Client: The surface my antibody Fv covers is a patch of strands and loops, rich in acidic residues, on a VOC family protein from Clostridia.

The target sequence is: MKMTGLDHITVNVKDLDRSKAFYGDVLGLKEAGSVQMGDHTLTYYELPQGVRLELIDYEAKEEPKDIKETDTGTYRHFCLVAAQLDEVYSTCRNKGVSIRKTPSYVDQLGCRTMLITDPNGVEIEIIQR

The starting Fv is: VH: QVQLQESGPGLVKPSETLSLTCTVSGFPVGEFGLHWVRQAPGKGLEWLGVIYQDGRTRYNTPFTSRLTISVDTSKNQFSLKLSSVTAADTAVYYCARTGNFAFDHWGQGTLVTVSS VL: EIVLTQSPDFQSVTPKEKVTITCRASQSVSNKLHWYQQKPDQSPKLLIKHASTLESGIPSRFSGSGSGTDFTLTINSLEAEDAATYYCQQSYSQLYTFGQGTKLEIK

Here is the predicted structure of the unmutated complex.
């Protein structure tokens, strides 16, 4: 049995248009179509290497949960690699993105990292190798 | 091909429970939001509530203590129970489904009169 | 609760004229605003979804626009069969609401 790749990662959205503005306009990802389901809509964005980001807009929405960093069984965050982390930081700051951790070098990882929050409360790590 | 059809008594006495069933066809009952909407004579549309595929319900604020919506997937039906009715509950009752957040299909509606 | 206020409540119109109906939300509903037509003794019928997307089978003389709090339904060149009551409805909140309705009659 051999996995051959990562097909997609998924985020449930509070407001689809706000998430599209964030992932499309702020992060610069290209929209790759949508699928209408019964009580939800799937919207795809391209990630490098054939991976997709899947946004799910359910009709039924719950209040956001207060998920703590140490909670088990939760989706902690996903990580994107940027060519120029300082450019990402400048864009995020100018566009009012929630920044949890500004760019800093992490010796143990051997790279610069930053941490942002999307409009749905999902944390995204961004690194520069 | 998508169809929804309301059924139930057209006359209900005050203080009793209004009970309606919506029979659906042409789609899986558990894959769409299933709603009840009513319209008092000469008045506008009033959303009552919804049941979703995972069994979650949402009820409009004035009805939270009186309204129950349930689904029976084996019969392709969902139902409305509204307790302690008064003359103010006289209306045409519609079942409807949402697709992509909009009410894309509606039943014919059934008039329920609350009268002694 | 998100209140939707339509304007006008009533309009008497001449065939072939352009008709504009507005819907104002008490807070932003993004594009989760939909328009329905209801003829006498009939169920409502979906016309426009997501502010501006025409539902399949609806004549192209119907169009919708707007975002956030201010939305418009336009009928370009009214036909006699368009005499009906029109409702806006929002699905942004988990507690759905309808506007109070706009009745169009033919002069």
């Amino acid at each position: 049995m051999k996995m051959t790749g990562l097909d997609h990662i998924t985020v449930n959205v509070k407001d689809l248009d706000r998430s599209k503005a964030f992932y499309g306009d702020v992060l610069g990802l290209k929209e790759a179509g949508s699928v209408q389901m019964g009580d939800h809509t799937l919207t795809y964005y391209e990630l490098p290497q054939g991976v997709r980001l899947e946004l799910i807009d359910y009709e039924a929405k719950e209040e956001p949960k207060d998920i703590k960093e140490t909670d088990t069984g939760t989706y902690r965050h996903f990580c994107l690699v940027a060519a120029q982390l300082d450019e990402v930081y400048s864009t995020c700051r100018n566009k009012g993105v929630s920044i949890r951790k500004t760019p800093s070098y992490v010796d143990q990882l051997g790279c610069r990292t930053m941490l942002i929050t999307d409009p749905n409360g999902v944390e995204i790590e961004i690194i520069q190798r | 091909q998508v169809q929804l059809q309301e059924s139930g008594p057209g006359l209900v006495k005050p203080s009793e429970t209004l009970s309606l069933t919506c029979t659906v066809s042409g789609f899986p009952v558990g894959e769409f939001g299933l709603h009840w909407v009513r319209q008092a004579p000469g008045k506008g549309l009033e959303w009552l509530g919804v049941i979703y595929q995972d069994g979650r319900t949402r009820y409009n604020t004035p009805f939270t203590s009186r309204l129950t919506i349930s689904v029976d997937t084996s019969k392709n039906q969902f139902s409305l129970k509204l307790s302690s009715v008064t003359a103010a509950d006289t209306a045409v009752y519609y079942c409807a489904r949402t697709g992509n957040f909009a009410f894309d299909h509606w039943g014919q509606g059934t008039l329920v009169t609350v009268s002694s | 609760e998100i209140v939707l206020t339509q304007s006008p409540d009533f309009q008497s119109v001449t065939p072939k004229e352009k008709v504009t109906i507005t819907c104002r939300a008490s807070q932003s509903v993004s594009n989760k605003l939909h328009w329905y037509q209801q003829k006498p003794d009939q169920s409502p019928k979906l016309l426009i979804k997501h502010a501006s997307t025409l539902e399949s089978g609806i004549p192209s003389r119907f169009s919708g626009s707007g975002s956030g709090t201010d939305f418009t339904l336009t009928i370009n060149s009214l036909e006699a069969e368009d005499a009906a009551t029109y409702y806006c409805q929002q699905s942004y909140s988990q507690l759905y609401t309808f506007g109070q309705g706009t009745k169009l009659e033919i002069k």

Consultant: All structures and binding effects here are computed estimates, untested by experiment. HC and LC mark the binder's heavy and light chain residues, and unprefixed residues are the target's. Numbering runs sequentially along each chain.

Client: HC F32 rests against G38. True or false: HC F32I strengthens binding.

Consultant: False; predicted binding gets weaker. The mutant has no reliable pose, so its contacts are unknown. A flat ring may cover the glycine backbone better than branched isoleucine does.

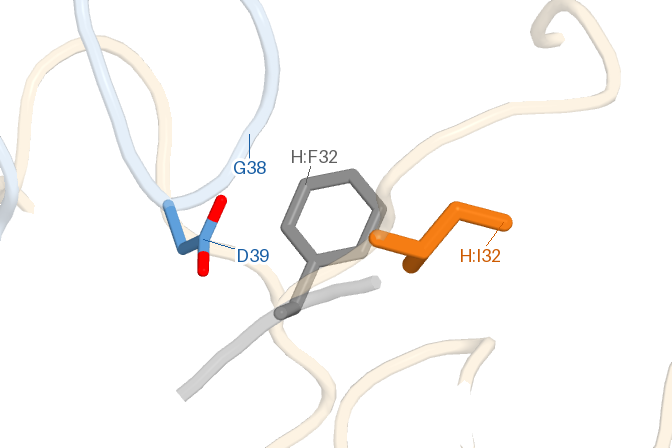
HC F32I near G38 and D39, with the old side chain gray, the new one orange and target residues blue. Throughout, dashed lines are the polar contacts of just the one model drawn; a bond that most other predictions lack is treated as absent in the text.

Client: LC Q94 lies against K61 and hydrogen-bonds to its backbone. Does LC Q94Y strengthen binding?

Consultant: No, it is predicted to weaken it, and the placement is uncertain. Tyrosine may be too bulky to reproduce the amide's backbone bond. The starting design remains the current lead.

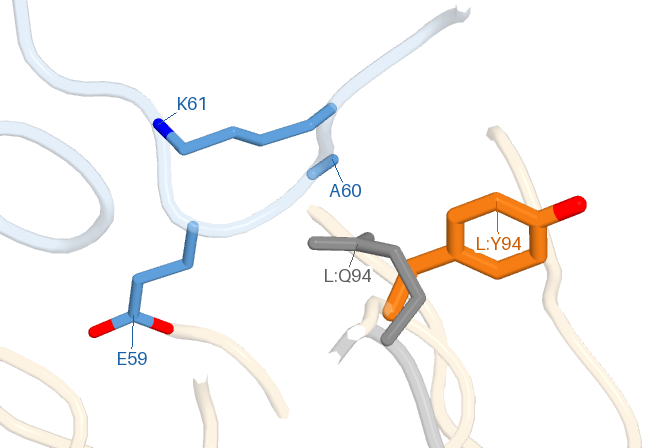
LC Q94Y beside E59, A60 and K61.

Client: I'm thinking about HC R58Y in CDR-H2, where arginine forms a salt bridge with E62. Worth it?

Consultant: Probably, yes. A gain is predicted, and this becomes the current lead. Tyrosine trades the salt bridge for packing against A60. HC Y52 also gains contact with D39 and a hydrogen bond to E59, while HC Q53 loses contact with D39. A closer fit to this loop plausibly outweighs the charge pair.

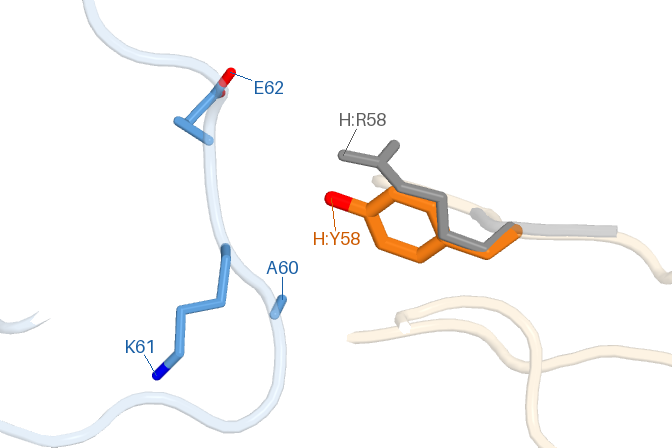
HC R58Y beside A60, K61 and E62.

Client: HC G99, in CDR-H3, only grazes G38 and E59. Is HC G99N likely to strengthen binding?

Consultant: Yes, the model favors it, so it carries forward. Asparagine hardly reaches those residues either, though LC Y92 now meets D15. The local contacts don't explain the gain; replacing a flexible glycine might steady the loop.

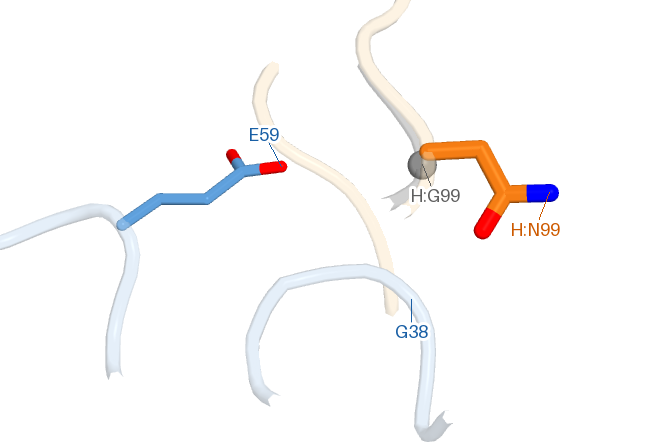
HC G99N near G38 and E59.

Client: HC G33, in CDR-H1, makes only faint contact with D39 and E59. True or false: HC G33Y strengthens binding.

Consultant: False; predicted binding gets much weaker, with no dependable pose. There is probably too little room for a ring here.

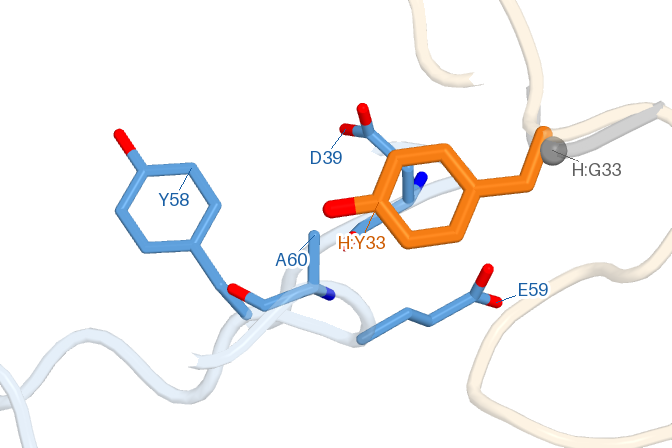
HC G33Y overlaid on the earlier design's pose, with target residues D39, Y58, E59 and A60.

Client: HC E31 makes a backbone-to-backbone hydrogen bond with D39. HC Y52 packs against D39, E59 and A60 and hydrogen-bonds to E59. Do HC E31N and HC Y52R together strengthen binding?

Consultant: No, a large loss is predicted, and the model cannot place the mutant reliably. Losing the well-connected tyrosine is a plausible cause, but the two effects can't be separated.

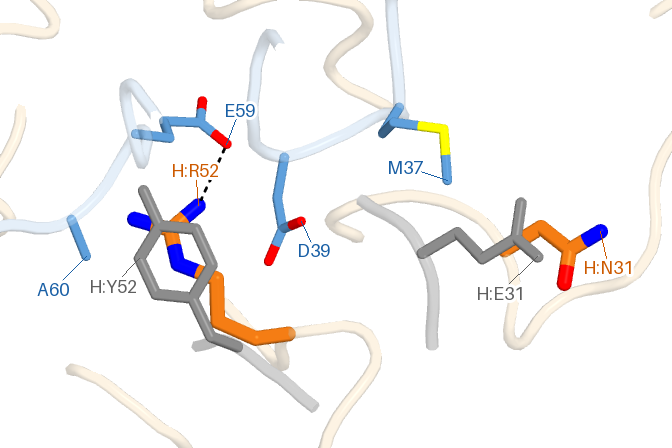
HC E31N and HC Y52R with M37, D39, E59 and A60.

Client: How about HC T98Y with LC Y92N? The threonine hydrogen-bonds to E59, and the existing tyrosine leans on D15. Worth it?

Consultant: Probably not; binding is predicted to fall sharply, and no trustworthy pose emerges. Crowding near E59, lost packing at D15, or both could be responsible.

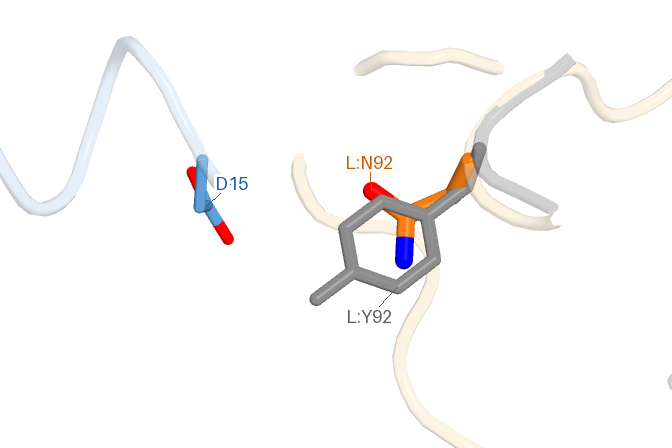
LC Y92N overlaid on the earlier design's pose, near D15.

Client: In the current lead, HC T98 bonds to E59, while LC Q94 touches A60 and bonds to the K61 backbone. Is HC T98S plus LC Q94N likely to strengthen binding?

Consultant: Yes, a gain is expected, and both join the current lead. Both hydrogen bonds survive, and LC N94 packs against K61 instead of A60. Smaller side chains may make the same bonds more comfortably, though neither mutation can be credited alone.

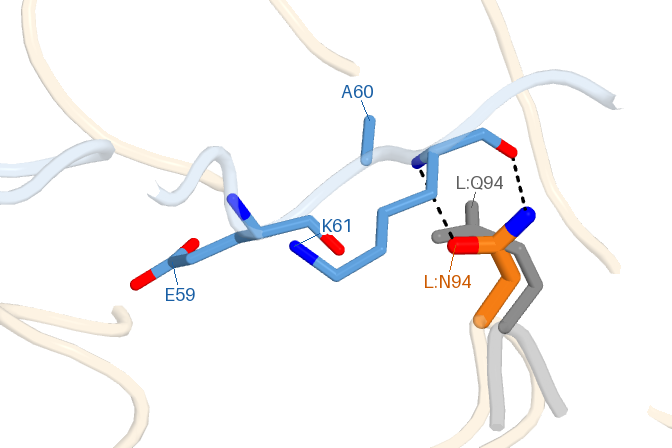
LC Q94N beside E59, A60 and K61.

Client: HC S98 now supplies that bond to E59. True or false: HC S98I strengthens binding.

Consultant: False; computed binding is far weaker, and the pose is unresolved. Isoleucine lacks a hydroxyl and probably pushes nonpolar bulk against the carboxylate.

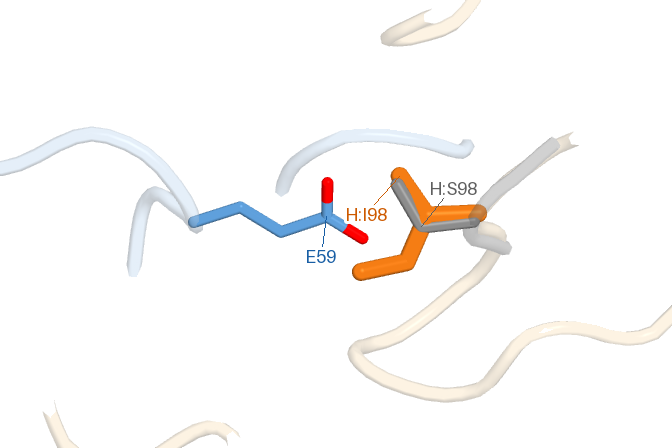
HC S98I overlaid on the earlier design's pose, near E59.

Client: HC F32 covers G38, and HC Y58 sits against A60 and by now also hydrogen-bonds to E62. Do HC F32Y and HC Y58K strengthen binding?

Consultant: No, predicted binding drops steeply. HC Y32 still covers G38, while HC K58 forms a salt bridge with E62 but leaves A60. As with arginine, charge pairing may be a poor substitute for ring packing, although the added hydroxyl on HC Y32 could also hurt.

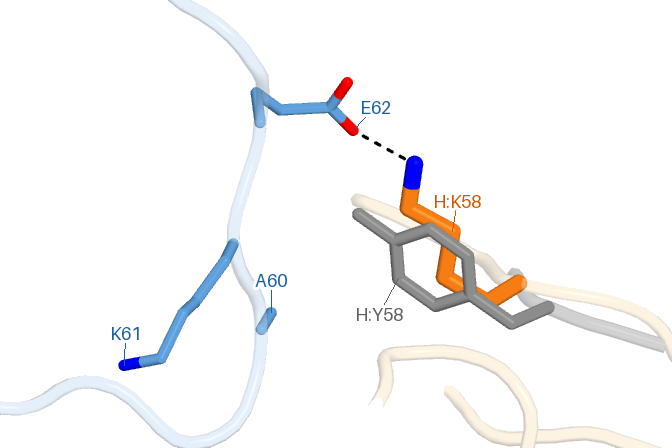
HC Y58K beside A60, K61 and E62.

Client: I'm considering HC N100R. The asparagine packs against Q36, hydrogen-bonds to T41 and shares a backbone bond with G38. Worth it?

Consultant: Probably not; binding is predicted to fall. Arginine keeps the Q36 and G38 contacts and makes a backbone hydrogen bond to E59, but the T41 bond disappears. The short amide seems better matched to that threonine.

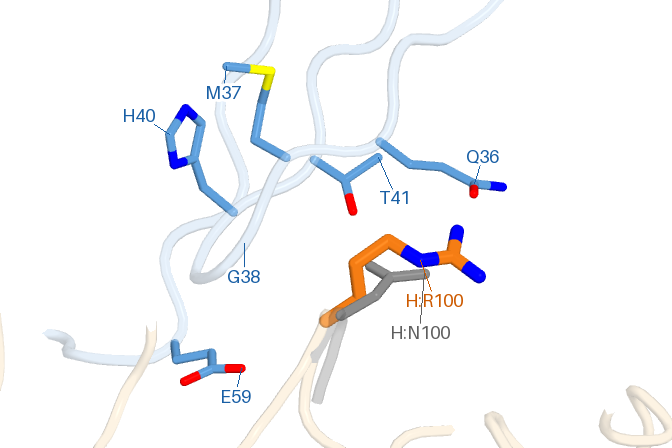
HC N100R with nearby residues including Q36, G38, T41 and E59.

Client: HC N99 still only brushes G38 and E59. Is reverting it with HC N99G likely to strengthen binding?

Consultant: No, the model expects weaker binding. Glycine's contacts are just as marginal, so they offer no explanation. Asparagine is favored in both comparisons, perhaps through loop shape, and it stays.

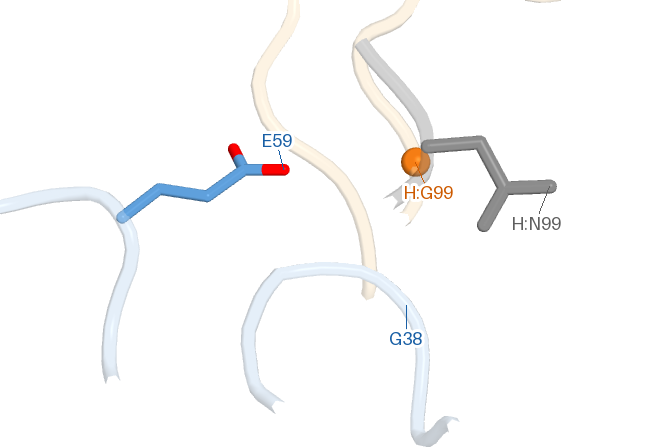
HC N99G near G38 and E59.

Client: HC S98 bonds to E59. HC F101 lies across target residues D57, Y58 and E59, and its backbone bonds to E59. True or false: HC S98G with HC F101Y strengthens binding.

Consultant: False; a large loss is predicted. HC Y101 adds hydrogen bonds to D57, K61 and the backbone of target Y58, but HC G98 scarcely reaches E59. Also gone are HC Y52's bond to E59, LC K32's salt bridge with D57 and LC Y92's packing against D15. The new bonds apparently can't repay the disrupted network, and either mutation could be responsible.

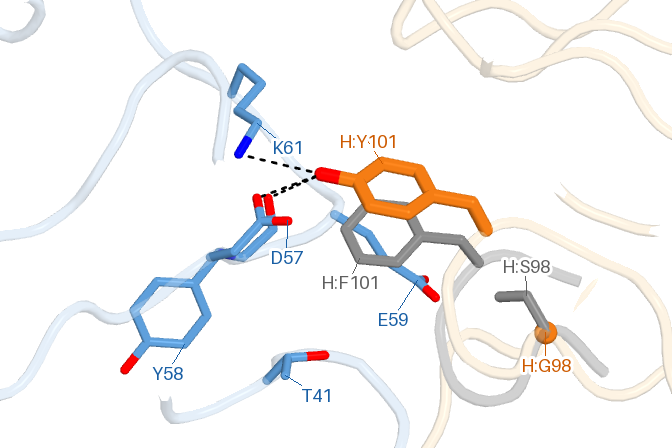
HC S98G and HC F101Y with target residues T41, D57, Y58, E59 and K61.

Client: LC N31, in CDR-L1, is just within reach of D17. Does LC N31S strengthen binding?

Consultant: Yes, stronger binding is predicted, so it is kept. Serine hydrogen-bonds to D17, and neighboring LC S30 gains a bond to D15. The compact hydroxyl probably lets the loop settle against both aspartates.

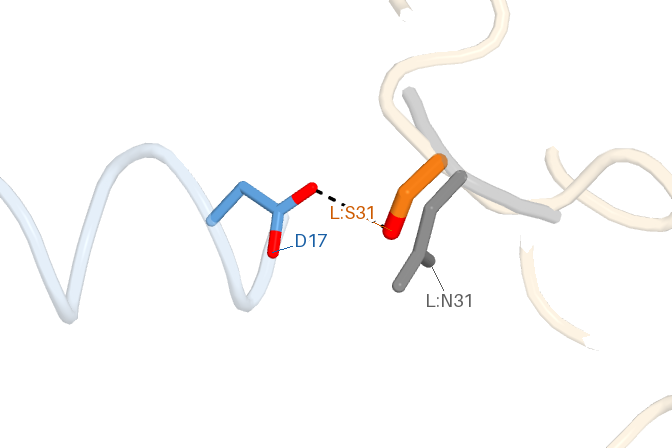
LC N31S beside D17.

Client: Which design comes out best overall?

Consultant: That last mutant, which is predicted to bind far better than the start and has a confidently modeled interface. It carries HC R58Y, HC T98S, HC G99N, LC N31S and LC Q94N.

Its sequence is: VH: QVQLQESGPGLVKPSETLSLTCTVSGFPVGEFGLHWVRQAPGKGLEWLGVIYQDGRTYYNTPFTSRLTISVDTSKNQFSLKLSSVTAADTAVYYCARSNNFAFDHWGQGTLVTVSS VL: EIVLTQSPDFQSVTPKEKVTITCRASQSVSSKLHWYQQKPDQSPKLLIKHASTLESGIPSRFSGSGSGTDFTLTINSLEAEDAATYYCQQSYSNLYTFGQGTKLEIK

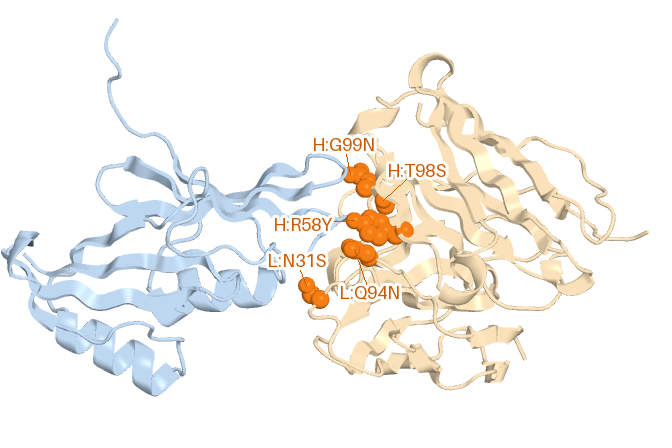
The final complex, with the target pale blue, the binder pale orange and side chains that differ from the start as orange spheres.

Client: So what does this target want from a binder?

Consultant: The predictions favor neutral hydrogen-bond donors around its carboxylates, supported by aromatic packing. E59 is the hub, engaged by HC Y52, the small hydroxyl of HC S98 and the backbones of HC N100 and HC F101. Rings suit HC F32 over G38, HC Y58 against A60 and HC F101 along D57 to E59. Short amides suit HC N100 at T41, LC N94 at the K61 backbone and, for less clear reasons, HC N99. LC S30, LC S31 and LC Y92 offer hydroxyls to D15 and D17, while LC K32 pairs with D57.

The predictions argue against bulk at HC G33, HC S98 and LC N94, and against adding bonds at the expense of the E59 network. They also discourage adding positive charge simply because the surface is acidic: every mutant that introduces arginine or lysine is predicted to bind more weakly.